# Single-residue variants of a nanobody modelled against RusA

The target is the crossover junction endodeoxyribonuclease RusA from Bakolyvirus. The site is mainly a β-sheet surface, including a strand near the N-terminus, bordered by loops and a short stretch of helix.

Target sequence: MLEFRSYTVPYPPSVNRIWRAVEGRVVLSKVGRDYYRKAEAHVLKPGRVPPAITGCCVVWVRLWMPDNRARDIDNPIKVLFDLLTRCKVWVDDSQVDELHVSRARDENGGRVDIIVQYN

Starting binder, a 123-residue nanobody (VHH): DVQLVESGGGLVQPGGSLRLSCAASGFTVGDAVMGWFRQAPGKEREFIGAIIPNSRSPFYAISEKGRFTISRDNSKNTLYLQMNSLRPEDTAVYYCAKIPRLSRANSEDRIYWGQGTLVTVSS

Backbone model:
Amino acid sequence: MLEFRSYTVPYPPSVNRIWRAVEGRVVLSKVGRDYYRKAEAHVLKPGRVPPAITGCCVVWVRLWMPDNRARDIDNPIKVLFDLLTRCKVWVDDSQVDELHVSRARDENGGRVDIIVQYN
Amino acid sequence: DVQLVESGGGLVQPGGSLRLSCAASGFTVGDAVMGWFRQAPGKEREFIGAIIPNSRSPFYAISEKGRFTISRDNSKNTLYLQMNSLRPEDTAVYYCAKIPRLSRANSEDRIYWGQGTLVTVSS
């Protein structure tokens, strides 16, 4: 059965700002903790939480840019995939067989739209 | 009650164009993730594309890029599919759908389907 889920989340900080090395360990920075707290609230609504997707996924990502600064299109992807894994949308991001990423701009930038297709 | 009614299907020659409509009731199209799908005889239902709230740029399945355009008219609570350069392999029943938007507090976790409209592309 062909199934779909959709999410809209805040645009993530740069991947190099999410993690900090502290005495041989890697931990979330304050920026990282703040982002995931905010973004997880957009994915995990109170009440019904659907079961994790266990099969292969096709993912579409639309990056609504937060500003006009030049940015690499792939920079936010790992943070977004880690978000979905943290929220138990899927078991692991290795389930993603196809990824489609595009960017766009409008008056309401600073967000990301995600569609997940699965069976 | 969520209802979706597709219209505009019919017989069209190869190379022709057709615009399908999906009239929605029981919810506001502009607040929903809306998609178009099709099912050819003996085949699985196939994703065409989707449009997300506050977005001018729909998502499309790769195979339909450039020939099909999804749009909506919020004043009429209606979703559209413009199909150009039609081919016989586009013959199918076309469905609009309301895709679950799980990031909302009161969202539902299933797809709501219309009844479909038949498009036949033949000489």

Residues are numbered sequentially along each chain, not by an antibody scheme. Nothing here is measured; all structures and outcomes are computed predictions. Each step makes one change to the template, the best design up to that point.

## 1. I52F

Binder I52, in CDR2, rests against target strand residues D113 and I115. The change is I52F, and the predicted hold on the target is far tighter. F52 keeps those neighbors and reaches target S6, while binder F47 gains contact with I115. Other contacts shift, including loss of the one between binder I62 and target H100. The larger ring probably fills the space over the sheet more completely. I52F enters the template.

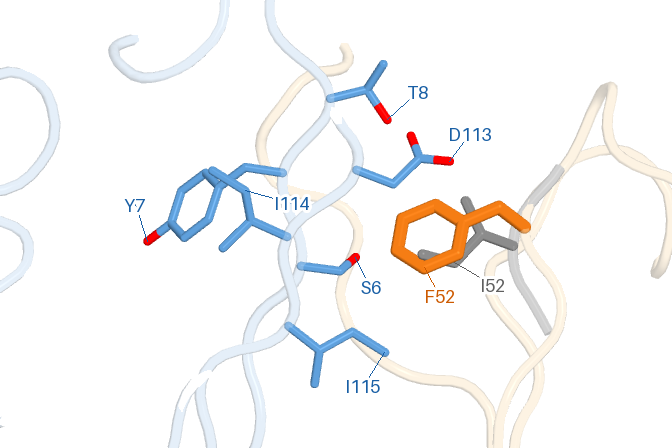
I52F with target S6, Y7, T8 and D113 to I115, showing the old side chain in gray, the new in orange and target residues in blue. Here and below, any dashes link polar atoms that lie close in one sampled model; a bond that most other predictions lack is treated as absent in the text.

## 2. S57P

S57P replaces a CDR2 serine that lies against target W64. Computationally, this binder compares unfavorably with the template. P57 still meets W64, but binder R56 now forms a salt bridge with target D113 and approaches the like-charged R111. That repulsion, or proline's restriction of the backbone, may outweigh the new pairing. S57 stays.

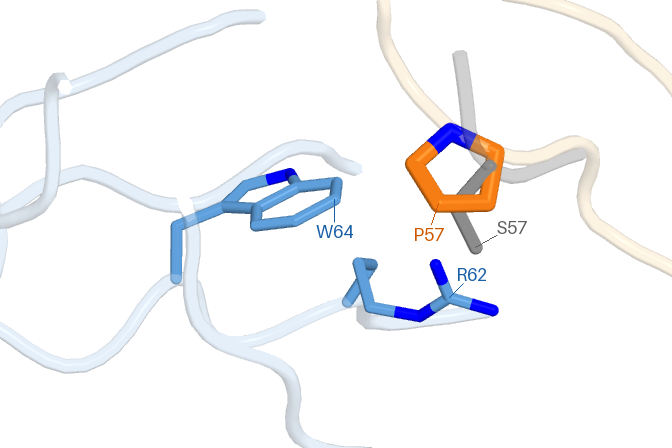
S57P beside target R62 and W64.

## 3. G30I

Binder G30, in CDR1, has no persistent contact with the target. Relative to the template, G30I makes the predicted interaction neither stronger nor weaker. Isoleucine finds no lasting partner either, suggesting that the position lies outside the interface. G30 is retained.

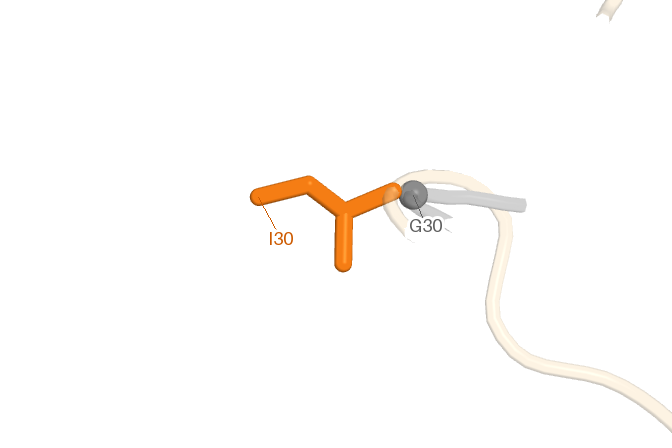
G30I, with no target residue near enough to draw.

## 4. F52Y

F52Y adds a hydroxyl to the binder ring that contacts target S6, D113 and I115. This variant falls far short of the template in predicted binding. Y52 hydrogen-bonds to the backbone of target Y7 and I114 but loses the S6 contact. The new bonds may not repay the cost of stripping water from the hydroxyl and fitting it into a snug space. F52 stays.

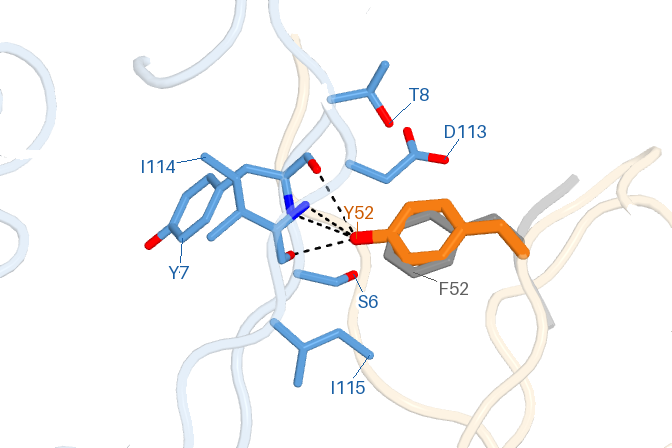
F52Y among target S6 to T8 and D113 to I115.

## 5. P58W

P58W replaces a CDR2 proline whose backbone hydrogen-bonds to target R62. Predicted affinity shows no real departure from the template. W58 only grazes R62, and contacts from binder S57 to target W64 and binder I99 to target F4 lapse. The bulky indole apparently finds little surface to cover, and the change is not kept.

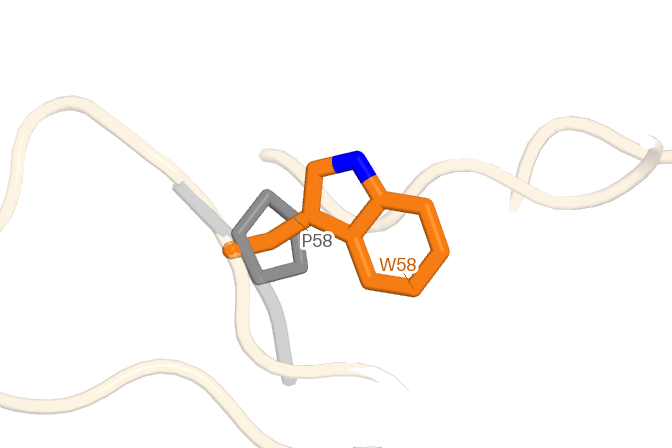
P58W, with no target residue within drawing range.

## 6. L102I

Binder L102, in CDR3, lies against target R5 and Y7 and pairs its backbone with that of S6. Under L102I, computed affinity holds steady. Isoleucine loses the R5 contact but preserves the pairing and the Y7 contact, so a similar aliphatic side chain seems adequate. The template keeps leucine.

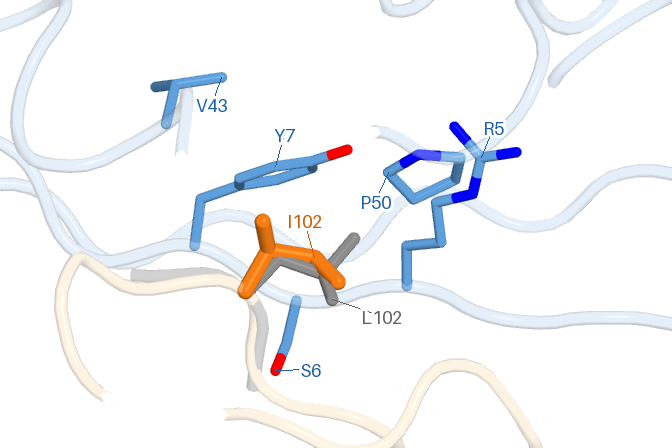
L102I with target R5, S6, Y7, V43 and P50.

## 7. R104D

Binder R104, in CDR3, only brushes target H42 and K45. The change is R104D, and the modelled hold on the target is tighter. The D104 backbone hydrogen-bonds to target R48, and binder R101 gains contact with target Y7 and a hydrogen bond to T8, although binder V33 and I99 lose contacts. Replacing a positive charge with a negative one plausibly suits the basic loop carrying target K45 and R48, even without a salt bridge from D104. R104D joins I52F in the template.

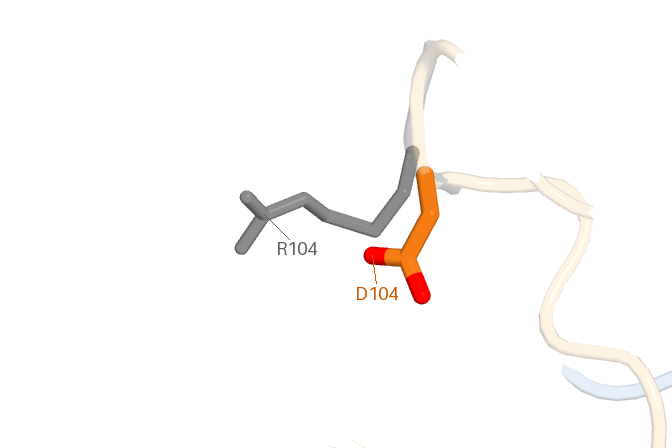
R104D, with no target residue close enough to appear.

## 8. R101D

R101D reverses the charge of a CDR3 residue that lies along target Y7 and T8 and hydrogen-bonds to T8. Computationally, the variant binds comparably to the template. D101 makes only glancing contact with target S6 and R48, while binder L102 trades packing against target R48 for P50. The contacts do not explain why losing the arginine costs so little. The template is unchanged.

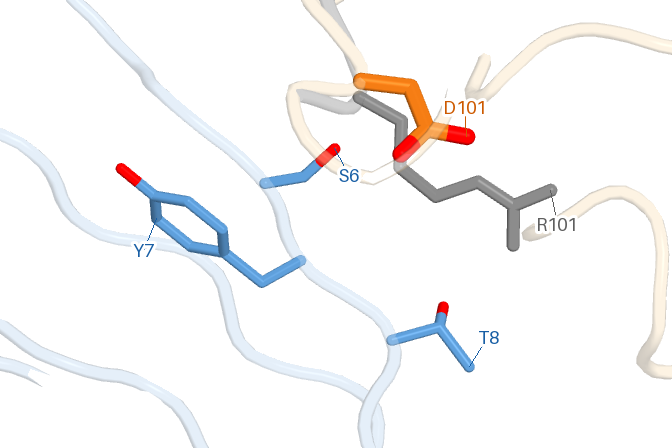
R101D next to target S6, Y7 and T8.

## 9. F52Y

F52Y is now made in the template carrying D104, where binder F52 still touches target S6, D113 and I115. Relative to that template, it makes the predicted interaction far weaker. Y52 hydrogen-bonds to the target I114 backbone and again gives up S6. The agreement with step 4 suggests that this space accommodates a hydroxyl poorly. F52 stays.

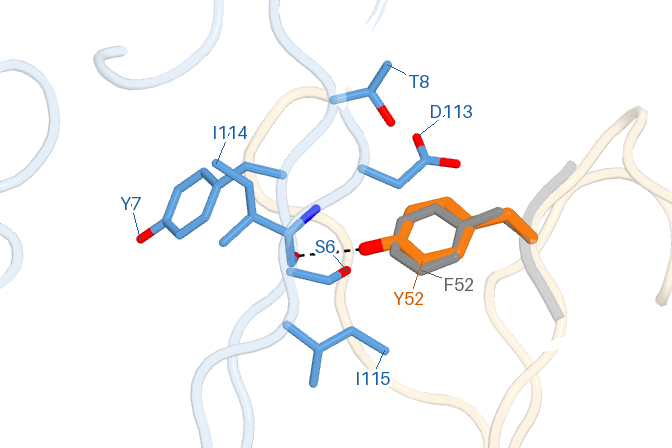
F52Y with target S6, Y7, T8, D113, I114 and I115.

## 10. R101F

R101F puts an aromatic ring in place of the binder arginine that contacts target Y7 and T8. This binder outperforms the template in predicted binding. F101 lies along target S6, Y7 and T8, and binder V33, P100 and A105 gain contacts with target S6, F4 and K45, respectively. Hydrogen bonds to target T8 and R62 disappear, as does the salt bridge from binder D109 to target R48. Broader packing along the strand probably more than compensates. R101F is carried forward.

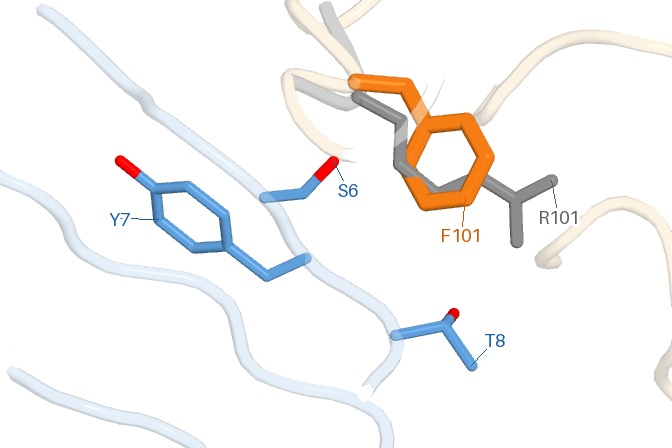
R101F alongside target S6, Y7 and T8.

## 11. L102Q

L102Q replaces the binder leucine that now contacts target R5, Y7 and R48 and pairs with the S6 backbone. Predicted affinity declines from that of the template. Q102 retains R5, Y7 and the pairing but loses R48. Binder A105 leaves target K45, and binder D109 switches its salt bridge from target R5 to R48. Since isoleucine is tolerated in step 6, the position appears to prefer a nonpolar side chain. L102 stays.

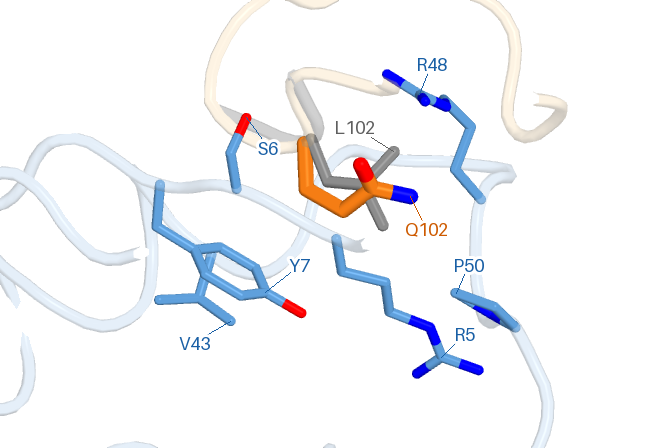
L102Q with target R5, S6, Y7, V43, R48 and P50.

## 12. P100S

Binder P100, in CDR3, sits against target F4 and hydrogen-bonds through its backbone to S6, including a main-chain pairing. Under P100S, computed affinity drops sharply. Serine still hydrogen-bonds to S6, but the pairing and the F4 contact are gone. Proline likely supplies both a nonpolar surface and a backbone shape that aligns the loop with the target strand. P100 is retained.

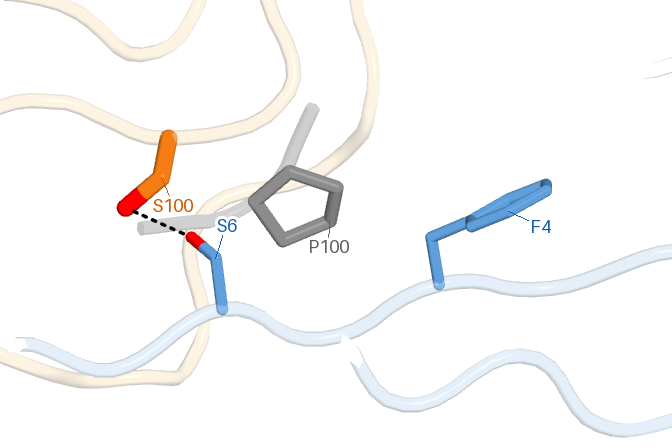
P100S beside target F4 and S6.

## 13. F101N

Binder F101 covers target S6, Y7 and T8. The change is F101N, and the predicted hold on the target is looser. N101 merely skims target S6, Y7 and R48, and binder D109 shifts from target R5 to R48. Loss of the ring's packing is the likely cost. This fits step 8, where aspartate matches arginine, a residue that phenylalanine then surpasses. F101 stays.

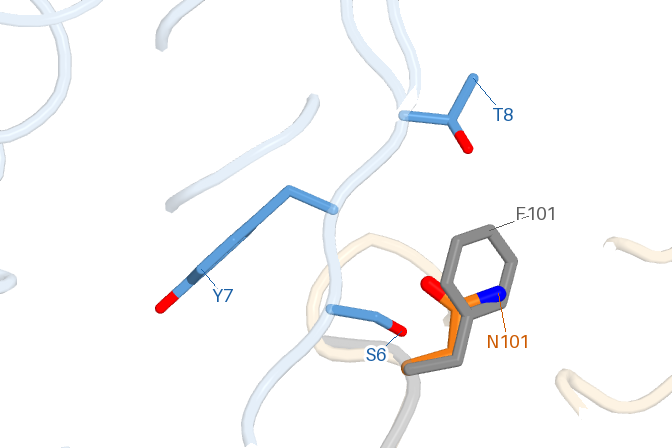
F101N with target S6, Y7 and T8.

## 14. N54Y

N54Y replaces a CDR2 asparagine in marginal contact with target N108. Computationally, the variant binds about as well as the template. Y54 makes similarly faint contact with target E107, suggesting a peripheral position where extra bulk adds little. The change is not kept.

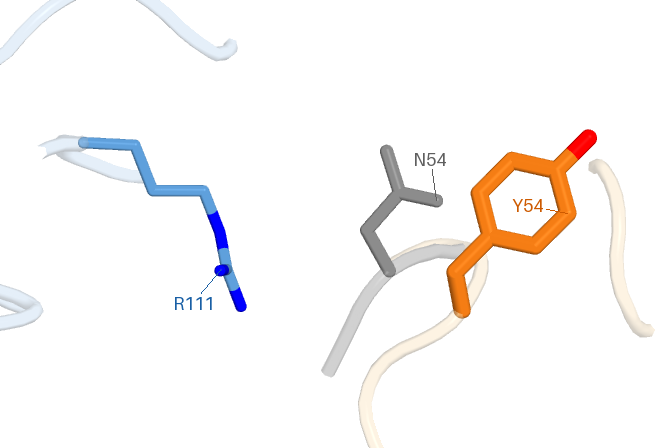
N54Y near target R111.

## 15. D109L

Binder D109, in CDR3, forms a salt bridge with target R5. Relative to the template, D109L leaves the modelled interaction neither stronger nor weaker. Leucine gives up the bridge and rests against target P50, so nonpolar contact may offset the lost charge pair. D109 stays.

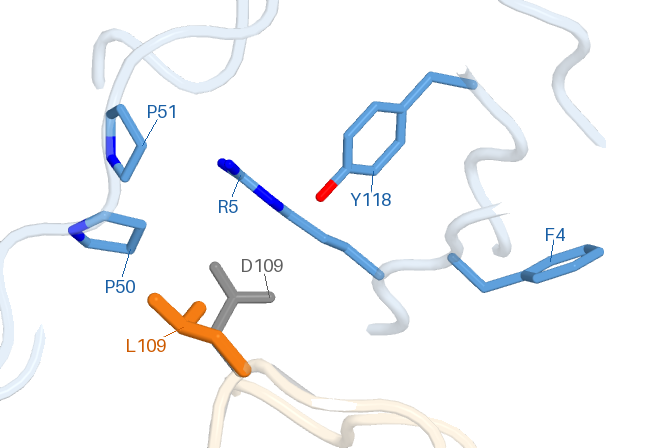
D109L with target F4, R5, P50, P51 and Y118.

## The final design and what the target favors

The best design is that of step 10, which carries I52F, R104D and R101F and is predicted to bind far better than the starting binder.

Final sequence: DVQLVESGGGLVQPGGSLRLSCAASGFTVGDAVMGWFRQAPGKEREFIGAIFPNSRSPFYAISEKGRFTISRDNSKNTLYLQMNSLRPEDTAVYYCAKIPFLSDANSEDRIYWGQGTLVTVSS

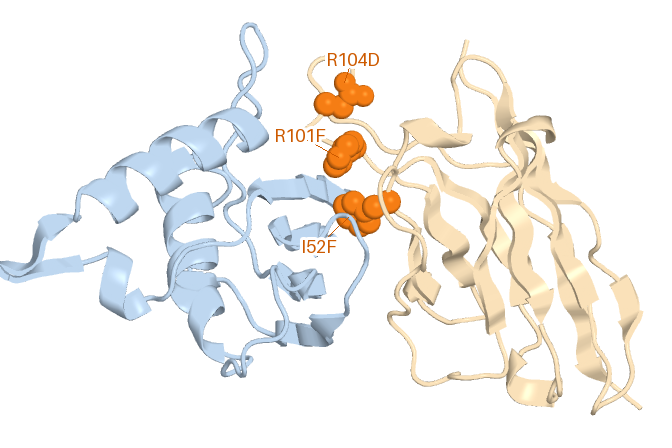
The final complex, with the target in pale blue, the binder in pale orange and the side chains that differ from the start as orange spheres.

The predictions favor aromatic cover for the target's sheet. Binder position 52 is best served by phenylalanine against target S6, D113 and I115. Binder F37, F47 and F59 extend that surface over target F4, W60 and I115, although no step varies them.

Along the target's N-terminal strand, the models favor a CDR3 that pairs with the S6 backbone, with proline at binder position 100, phenylalanine at 101 and an aliphatic residue such as leucine at 102. Near the target's basic loop, aspartate is preferred to arginine at binder position 104.

The binder substitutions to avoid, on these predictions, are above all tyrosine at 52 and serine at 100, followed by proline at 57 and the polar amides tried at 101 and 102. The larger or more hydrophobic side chains tried at 30, 54, 58 and 109 bring no predicted gain.